# A minibinder against a prophage antirepressor

The starting design was a 63-residue minibinder modelled against a prophage antirepressor sequence from *Gloeothece verrucosa*.

Target: MSNLTIFTFEEQQVRFVGTADKPEWIAQDVCNVLGIEEPSSVLRNFDPDEKGVHLMHTPGGKQSMLTVTEFGLYRLIFRSNKPIAKKFQRWIIQEVIPSIRRTGSYTVPGVNPEAQRLEKLELEVENLKLKLELVKIQGKSSPEKDTSSPLDLILQISQQKGAVSARDVQKSSRFFRKCSTEQIRKWFFQLEKIGKGVIIGEGNRQKFLKNPKKFD

Starting design: SESSFTFSASKSDDSKVIILIFAIMLQAGFSPELLEAFIEVFADEDTEEERRQMESALREYER

Predicted complex (target, then binder):
């Protein structure tokens, strides 16, 4: 028996009723999100490998529900006039498919695939090192030589730029772009707590300033 | 065993469509590289919660 995966959007639901090998979704649920009215009318012209029917158990008994396959989903997305759906259509047509034709794969624009994989691994390593460094700082007084951590990177940014906001840090590198400003502000608090700098201001306007006089 | 995911989206239509497309790509078995590319292109500051959900699901998917 296949696992049922349910997507919940606040007051909407997008029901998954397929399997990993044959993914299918309730067509009405998908169309509601995509702003497509009358799914049965739209699906009439879909090919057999783009649609299906799923027997759903309800309190009133069994009910047949229209479904779409992966292929049908792409056709629904390409019919949608929602701004994000149109952006996705353009991204697929103008960037993803041409990249596959030229090189056999797709990478984020402007990024070398090997560099991207290395950066991703470095981000995972830095996350683990942050946890270890916090334990070492709290449990030991001796600093460790070497590797860049999120905390060390923030210190470097502040040394070059002075007082920096969480937003400034977020924009400074691809690693920090994937971090929330809330997480970056948590790192500011950690740096202040261990004496590496000070926080200026309050709320979203907080900035971190590395301590130029402080011994490291 | 098969993975299951629950996503939530903010009140905006944009957030709902972003999460819908990502969830579909995830369930259909898209590569981690393409899923990450989608996150980079479609998530921004106004969708930080959605970015966090997508990145968390991607990490779990890669396990």
């Amino acid at each position: 028996m296949s696992n049922l995966t349910i997507f919940t959007f606040e007051e909407q639901q997008v029901r998954f009723v397929g399997t990993a090998d044959k993914p299918e979704w309730i067509a009405q649920d998908v169309c509601n999100v995509l702003g497509i009215e009358e799914p049965s009318s739209v699906l009439r012209n879909f090919d057999p490998d783009e649609k299906g029917v799923h027997l759903m158990h309800t309190p009133g008994g069994k009910q047949s529900m229209l479904t779409v396959t992966e292929f049908g989903l792409y056709r629904l997305i390409f019919r949608s006039n929602k701004p994000i759906a149109k952006k996705f259509q353009r991204w697929i047509i103008q960037e993803v498919i041409p990249s596959i034709r030229r090189t056999g794969s797709y990478t984020v624009p402007g990024v070398n695939p090997e560099a991207q994989r290395l950066e991703k691994l470095e981000l995972e390593v830095e996350n683990l090192k942050l946890k270890l460094e916090l334990v070492k700082i709290q449990g030991k007084s001796s600093p460790e030589k070497d590797t860049s951590s999120p905390l060390d990177l923030i210190l470097q940014i502040s040394q070059q730029k002075g007082a920096v906001s969480a937003r400034d840090v977020q924009k400074s590198s691809r690693f920090f772009r994937k971090c929330s400003t809330e997480q970056i502000r948590k790192w500011f608090f950690q740096l202040e707590k261990i004496g590496k700098g000070v926080i200026i201001g309050e709320g979203n306007r907080q900035k971190f300033l590395k301590n130029p006089k402080k011994f490291d | 065993s098969e993975s299951s995911f629950t996503f939530s989206a903010s009140k905006s239509d944009d957030s709902k469509v972003i999460i819908l497309i990502f969830a579909i790509m995830l369930q259909a078995g898209f590569s981690p590289e393409l899923l990450e590319a989608f996150i980079e292109v479609f998530a921004d500051e106004d969708t930080e919660e959605e970015r966090r959900q997508m990145e968390s699901a991607l990490r779990e998917y890669e396990r």

All structures were computed, and each outcome reflects a prediction about the interface rather than a measured affinity.

The binder's first strand met the target's through a backbone hydrogen bond from binder F7 to target T8. Helix 1 laid L20, I21 and I24 against a hydrophobic target surface including F9, V14, L73, I77 and F88, while binder D13 formed a salt bridge with target K82. Helix 2 covered target K87, F88, W91 and Y106.

A script chose the changes, all in the binder. Each mutant was built from, and compared with, the best design so far, called the working design.

## Helix 1 and its surroundings

The first mutant was I21F+A23L. I21 had touched target I77 and F88, and A23 target F7. Binding was expected to decrease greatly relative to the starting design. Both larger side chains gained contacts, but binder V17 lost target K82 and A85, so the added bulk may have crowded the helix.

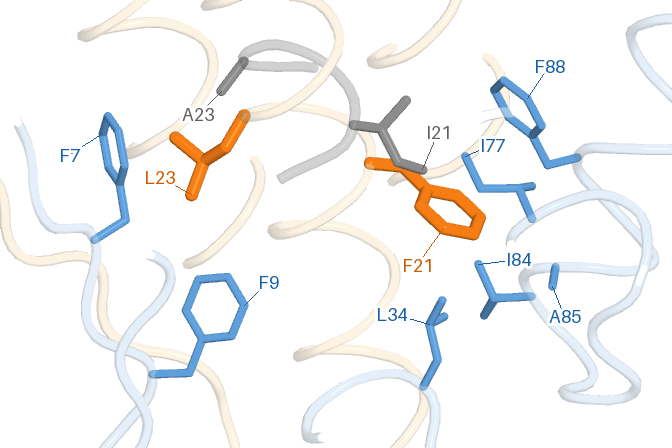
I21F+A23L near target F7, F9, I77 and F88, with old side chains gray, new ones orange and target residues blue. Throughout, dashed lines are the polar contacts of just the one model drawn; the discussion ignores those that don't recur across predictions.

In E2N+F30L+A37E, E2 had grazed the target's N-terminus, F30 had rested on target Y74, and A37 on target Y106. On this prediction, the changes would make binding weaker. L30 had no lasting contact, and E37 lay against target W91, V108 and P109. Losing an aromatic pair or placing charge on a nonpolar patch could each have been costly.

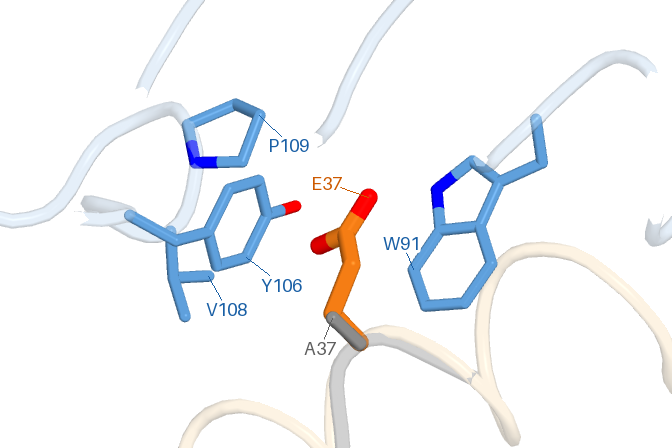
A37E near target W91, Y106, V108 and P109, with the old binder laid onto the new pose.

A9G+V17I+I24A altered a loop residue skimming target F9 and E10, a valine against target K82, I84 and A85, and an isoleucine against target L73. The result was a weaker predicted binder. The pose shifted, with I17 trading target A85 for L34, and A24 meeting target W25. No single cause stood out.

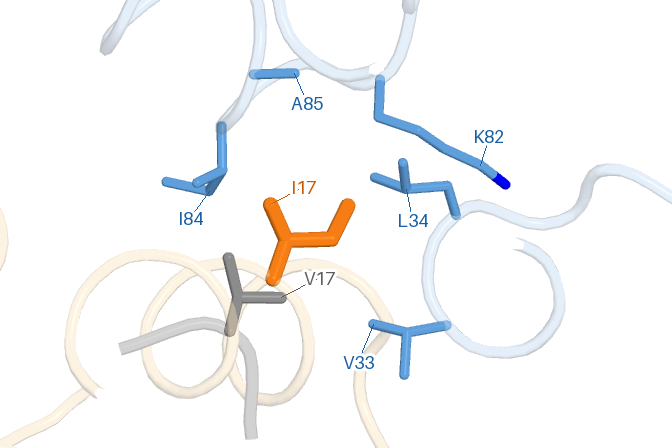
V17I near target V33, L34, K82, I84 and A85.

D14M+I24W+F42D replaced residues touching target I84, target L73, and target K87, F88 and W91, respectively. These changes seemed to hurt predicted binding badly. The mutant could not be placed reliably on the target. Tryptophan may have been too large, and aspartate was probably ill suited to the aromatic patch.

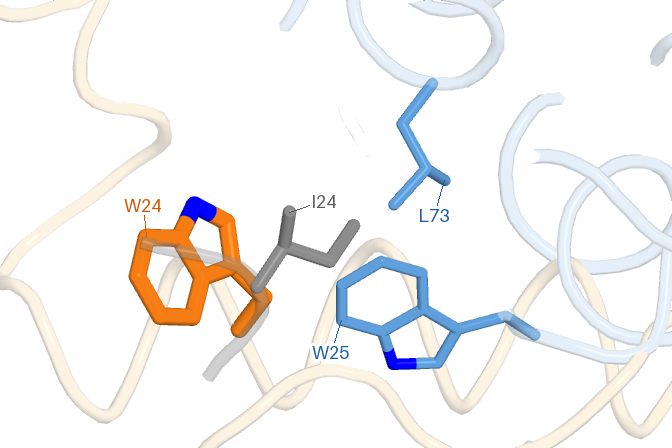
I24W near target W25 and L73, with the mutant laid onto the earlier design's pose.

## The hydrophobic centre and its rim

In S8T+L20F+A28L, S8 had brushed target T8, L20 had met target F9, V14, V33 and L34, and A28 had touched target E70. Predicted affinity improved, and this mutant became the working design. In a shifted pose, F20 additionally reached target V30 and L73, while L28 added target P23, W25 and Y74. Fuller hydrophobic packing probably outweighed the loss of binder F7's backbone bond, though neither change was tested alone.

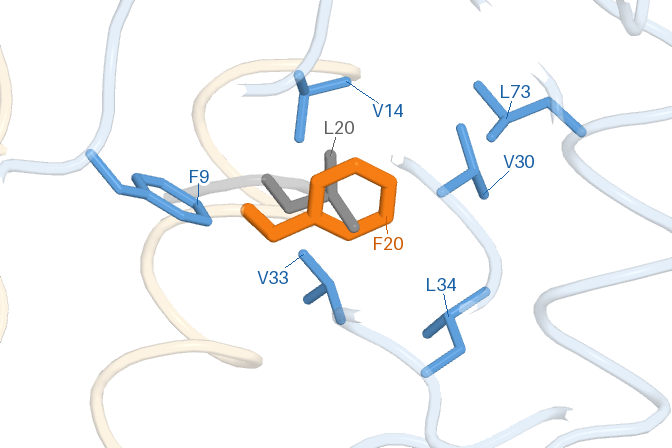
L20F near target F9, V14, V30, V33, L34 and L73.

Next came I24A+Q27M. I24 now touched target F7, W25 and L73, and Q27 lay against target F16 and W25, hydrogen-bonding to the latter. Binding was expected to stay about level, and the working design was kept. A24 made little contact, but M27 met target F7 and F16, and binder I21 regained target I77, perhaps in compensation.

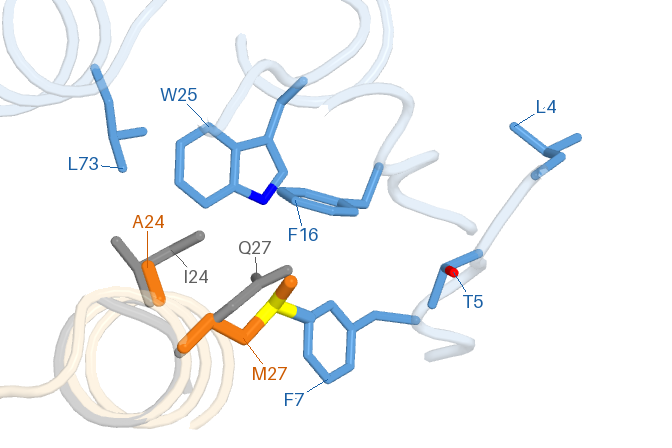
I24A+Q27M near target F7, F16, W25 and L73.

Q27E+L34P changed the same glutamine and a helix 2 leucine resting on target W91 and Y106. The pair was predicted to weaken binding. E27 lacked the hydrogen bond to target W25, and P34 only grazed target W91. Charge beside aromatic rings, or proline's strain on a helix, could explain the decline.

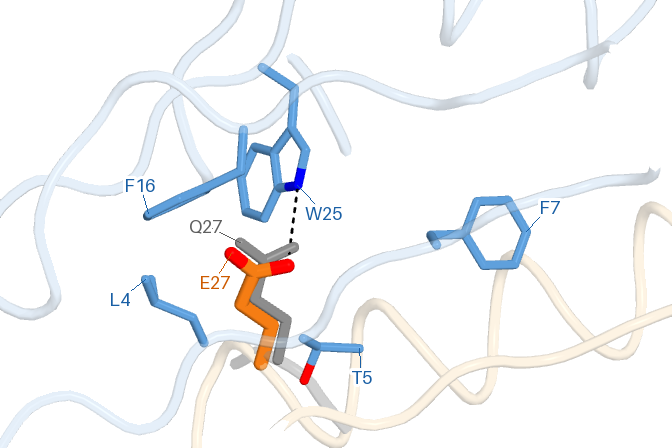
Q27E near target T5, F16 and W25.

F20N+F30M replaced the central phenylalanine and the one against target Y74. In the model, this made a far weaker binder. The pose moved, and although M30 still met target Y74, N20 retained only target V14 and V33. A small polar side chain probably left the hydrophobic pocket underfilled.

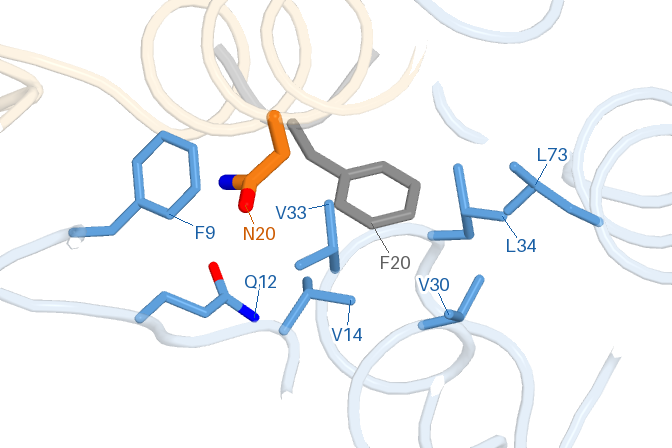
F20N near target F9, V14, V30, V33, L34 and L73.

## The first strand and the helical flanks

In S4I+D14F, S4 had skimmed target I6, and D14 had touched target I84. The changes seemed to hurt computed binding. I4 made only glancing contacts, and F14 still met target I84, which binder F42 no longer reached. The added hydrophobic surface apparently found little to bury itself against.

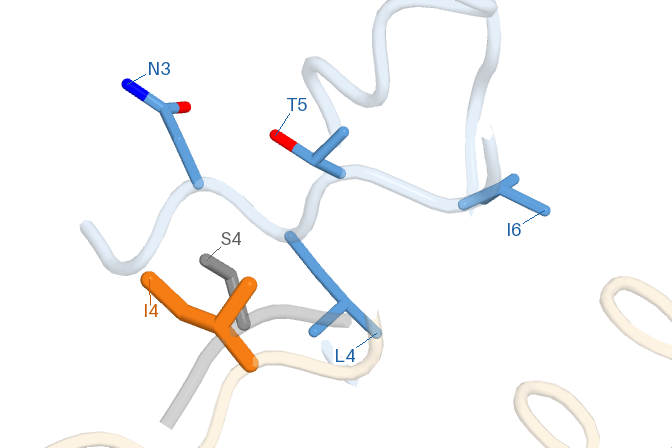
S4I near target N3, L4, T5 and I6.

F5Y+L34I+V41P followed. F5 had lightly touched the target's first strand, L34 had met target W91 and Y106, and V41 had met target W91 and made a backbone hydrogen bond to target K87. Predicted affinity was greatly diminished. Y5 remained peripheral, I34 lost target Y106, and both P41 and binder F38 lost target W91. Helix 2 had probably loosened its hold on the aromatic patch.

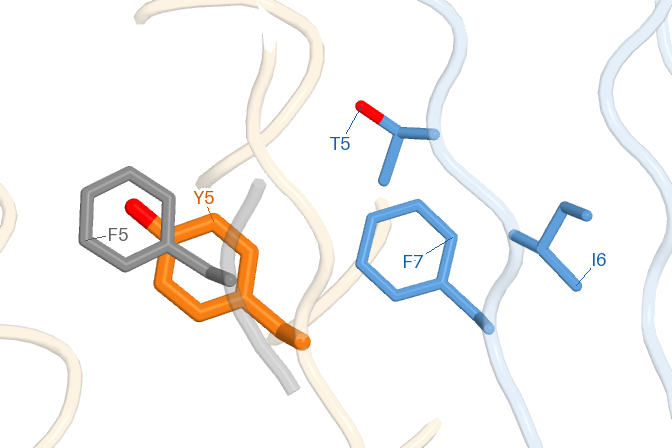
F5Y near target T5, I6 and F7.

Q27L+F38Y+E60R altered the glutamine against target F16 and W25, a phenylalanine against target F88 and W91, and a helix 3 residue without lasting contact. Binding was expected to remain about the same, and the changes were not kept. L27 gave up the hydrogen bond but added target F7, Y38 preserved its aromatic partners, and R60 stayed clear. Nonpolar contact could apparently replace the bond at position 27.

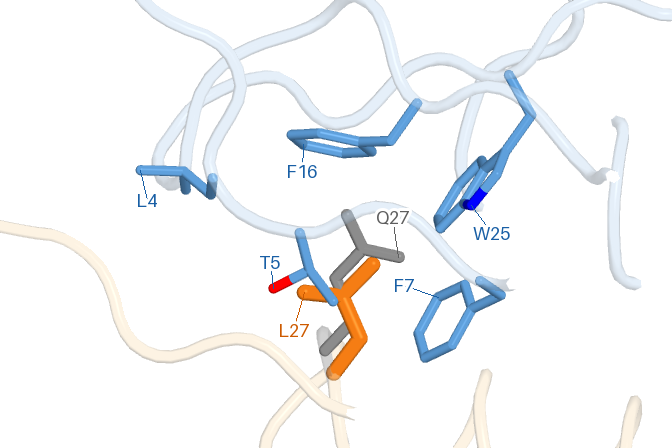
Q27L near target F7, F16 and W25.

S4L+D14Y returned to the serine near target I6 and the aspartate beside target I84. On this prediction, binding would be weaker. L4 settled against target I6 and Y14 kept target I84, so the contacts did not explain the loss. Removing a negative charge near target K82 may have mattered, as in the other mutants lacking D14.

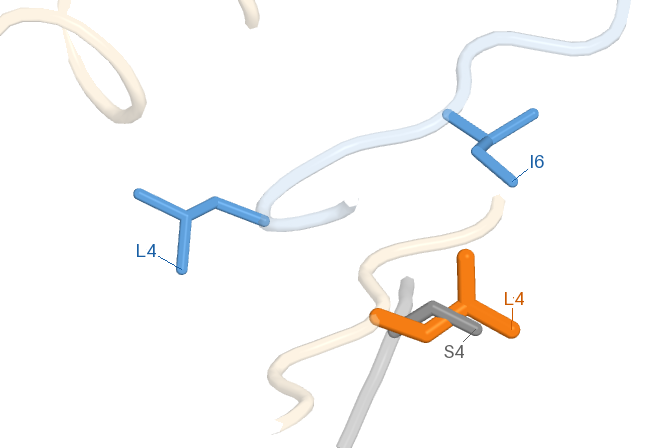
S4L near target L4 and I6.

## The N-terminus and helix 1

E2V+S3R changed two N-terminal residues, neither in lasting contact with the target. The mutant was predicted to be a tighter binder and became the working design. The pose shifted: V2 lay against target L4 and I6, R3 made backbone hydrogen bonds to both, and binder S1 and F5 added backbone bonds to target L4 and T8. Longer strand pairing was the likely reason, perhaps helped by valine's preference for β-structure.

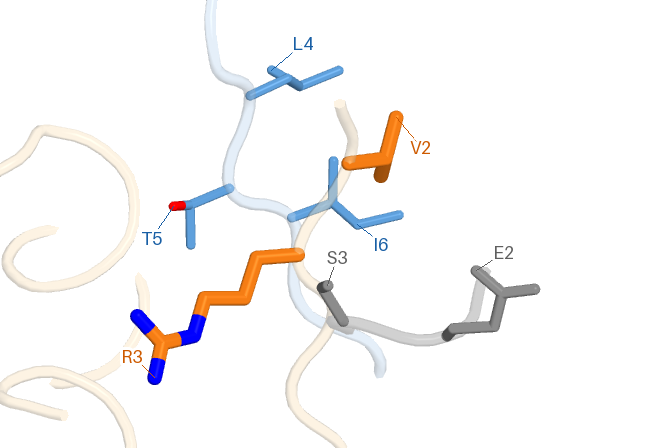
E2V+S3R near target L4, T5 and I6.

In F5R+I19L, F5 had touched target T5 and paired with the backbone of target I6 and T8, while I19 had met target F9. The changes seemed to hurt predicted binding. R5 kept the backbone bonds and L19 kept its partner, but binder S4, T6 and F20 lost contact with target I6, E10 and F7, respectively. The strand may have fitted less closely.

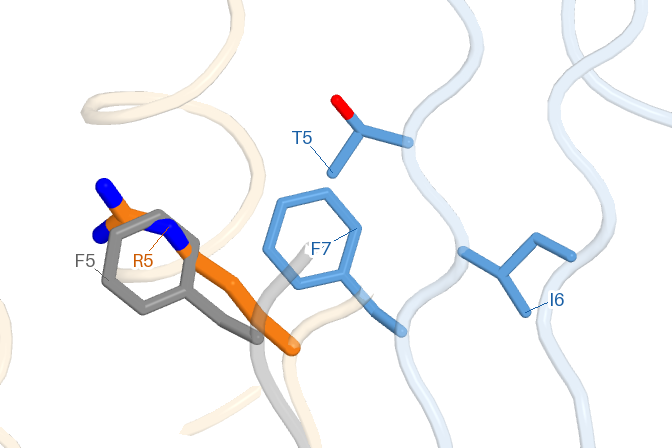
F5R near target T5, I6 and F7.

Q27Y+L28I+E33R came next. Q27 had hydrogen-bonded to target T5 and W25, L28 had covered target P23, W25, E70 and Y74, and E33 had brushed target V108. Predicted affinity fell. The pose shifted, Y27 made neither hydrogen bond, I28 kept only target E70 and Y74, and R33 remained marginal. N-terminal backbone bonds were also lost, suggesting that tyrosine, now against target L4, had crowded the paired strands.

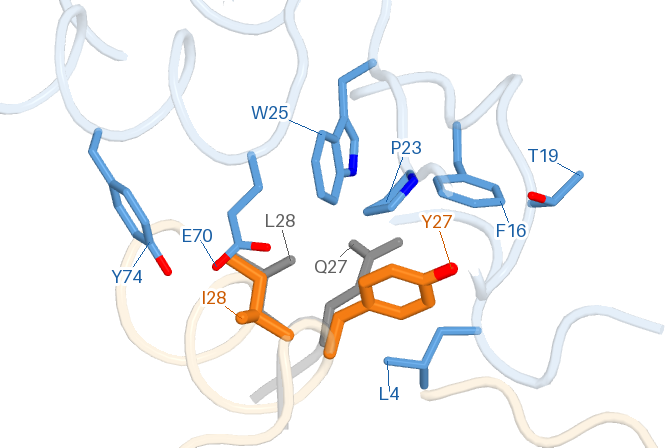
Q27Y+L28I near target L4, F16, P23, W25, E70 and Y74.

T8N+F20M replaced a loop threonine skimming target E10 and E11, along with the central phenylalanine. Binding was expected to decrease. N8 gained a hydrogen bond to target E10, but M20 lost target F7 and L73. Flexible methionine probably filled the pocket less completely than the ring.

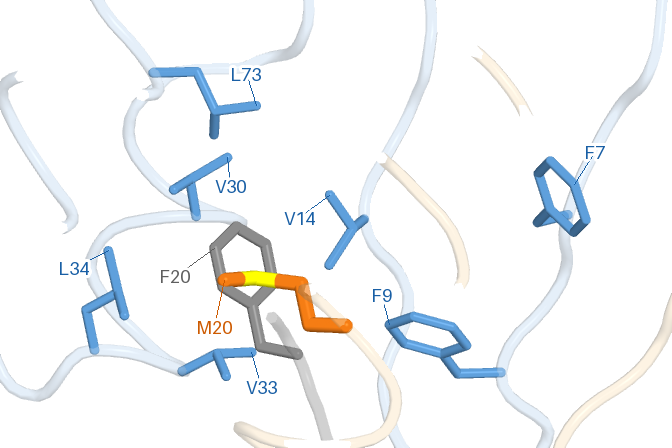
T8N+F20M, shown at F20M, near target F7, F9, V14, V30, V33, L34 and L73.

## The complete interface

The best design carried S8T+L20F+A28L and E2V+S3R. Its interface was confidently modelled, and its predicted binding far exceeded that of the starting design.

Final design: SVRSFTFTASKSDDSKVIIFIFAIMLQLGFSPELLEAFIEVFADEDTEEERRQMESALREYER

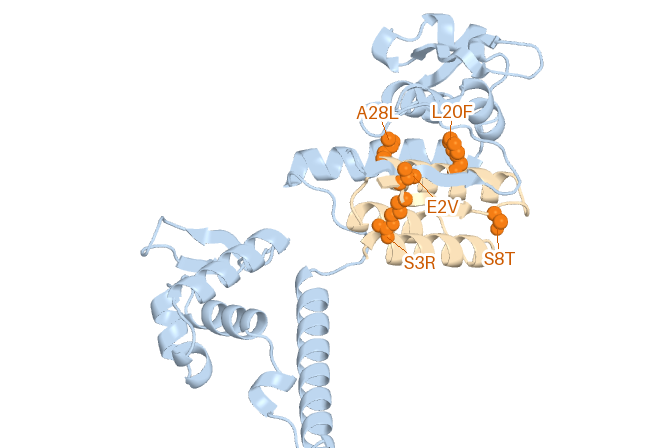
The final complex, with the target pale blue, the binder pale orange and side chains that differ from the start as orange spheres.

The predictions favored a binder strand paired with target L4 through E10, with V2 against target L4 and I6. On helix 1, they favored phenylalanine at position 20 in the pocket around target F9, V30 and L73, and leucine at 28 beside target W25 and Y74. Position 27 accepted glutamine, methionine or leucine. Binder F30 covered target Y74, while L34, A37, V41 and aromatic residues at 38 and 42 covered the patch around target F88, W91 and Y106.

Because changes came in groups, individual penalties remained uncertain. The predictions disfavored mutants with smaller or polar side chains at binder position 20, extra bulk at 21 and 23, large hydrophobic replacements for D14, acidic residues at 27, 37 or 42, and prolines in helix 2.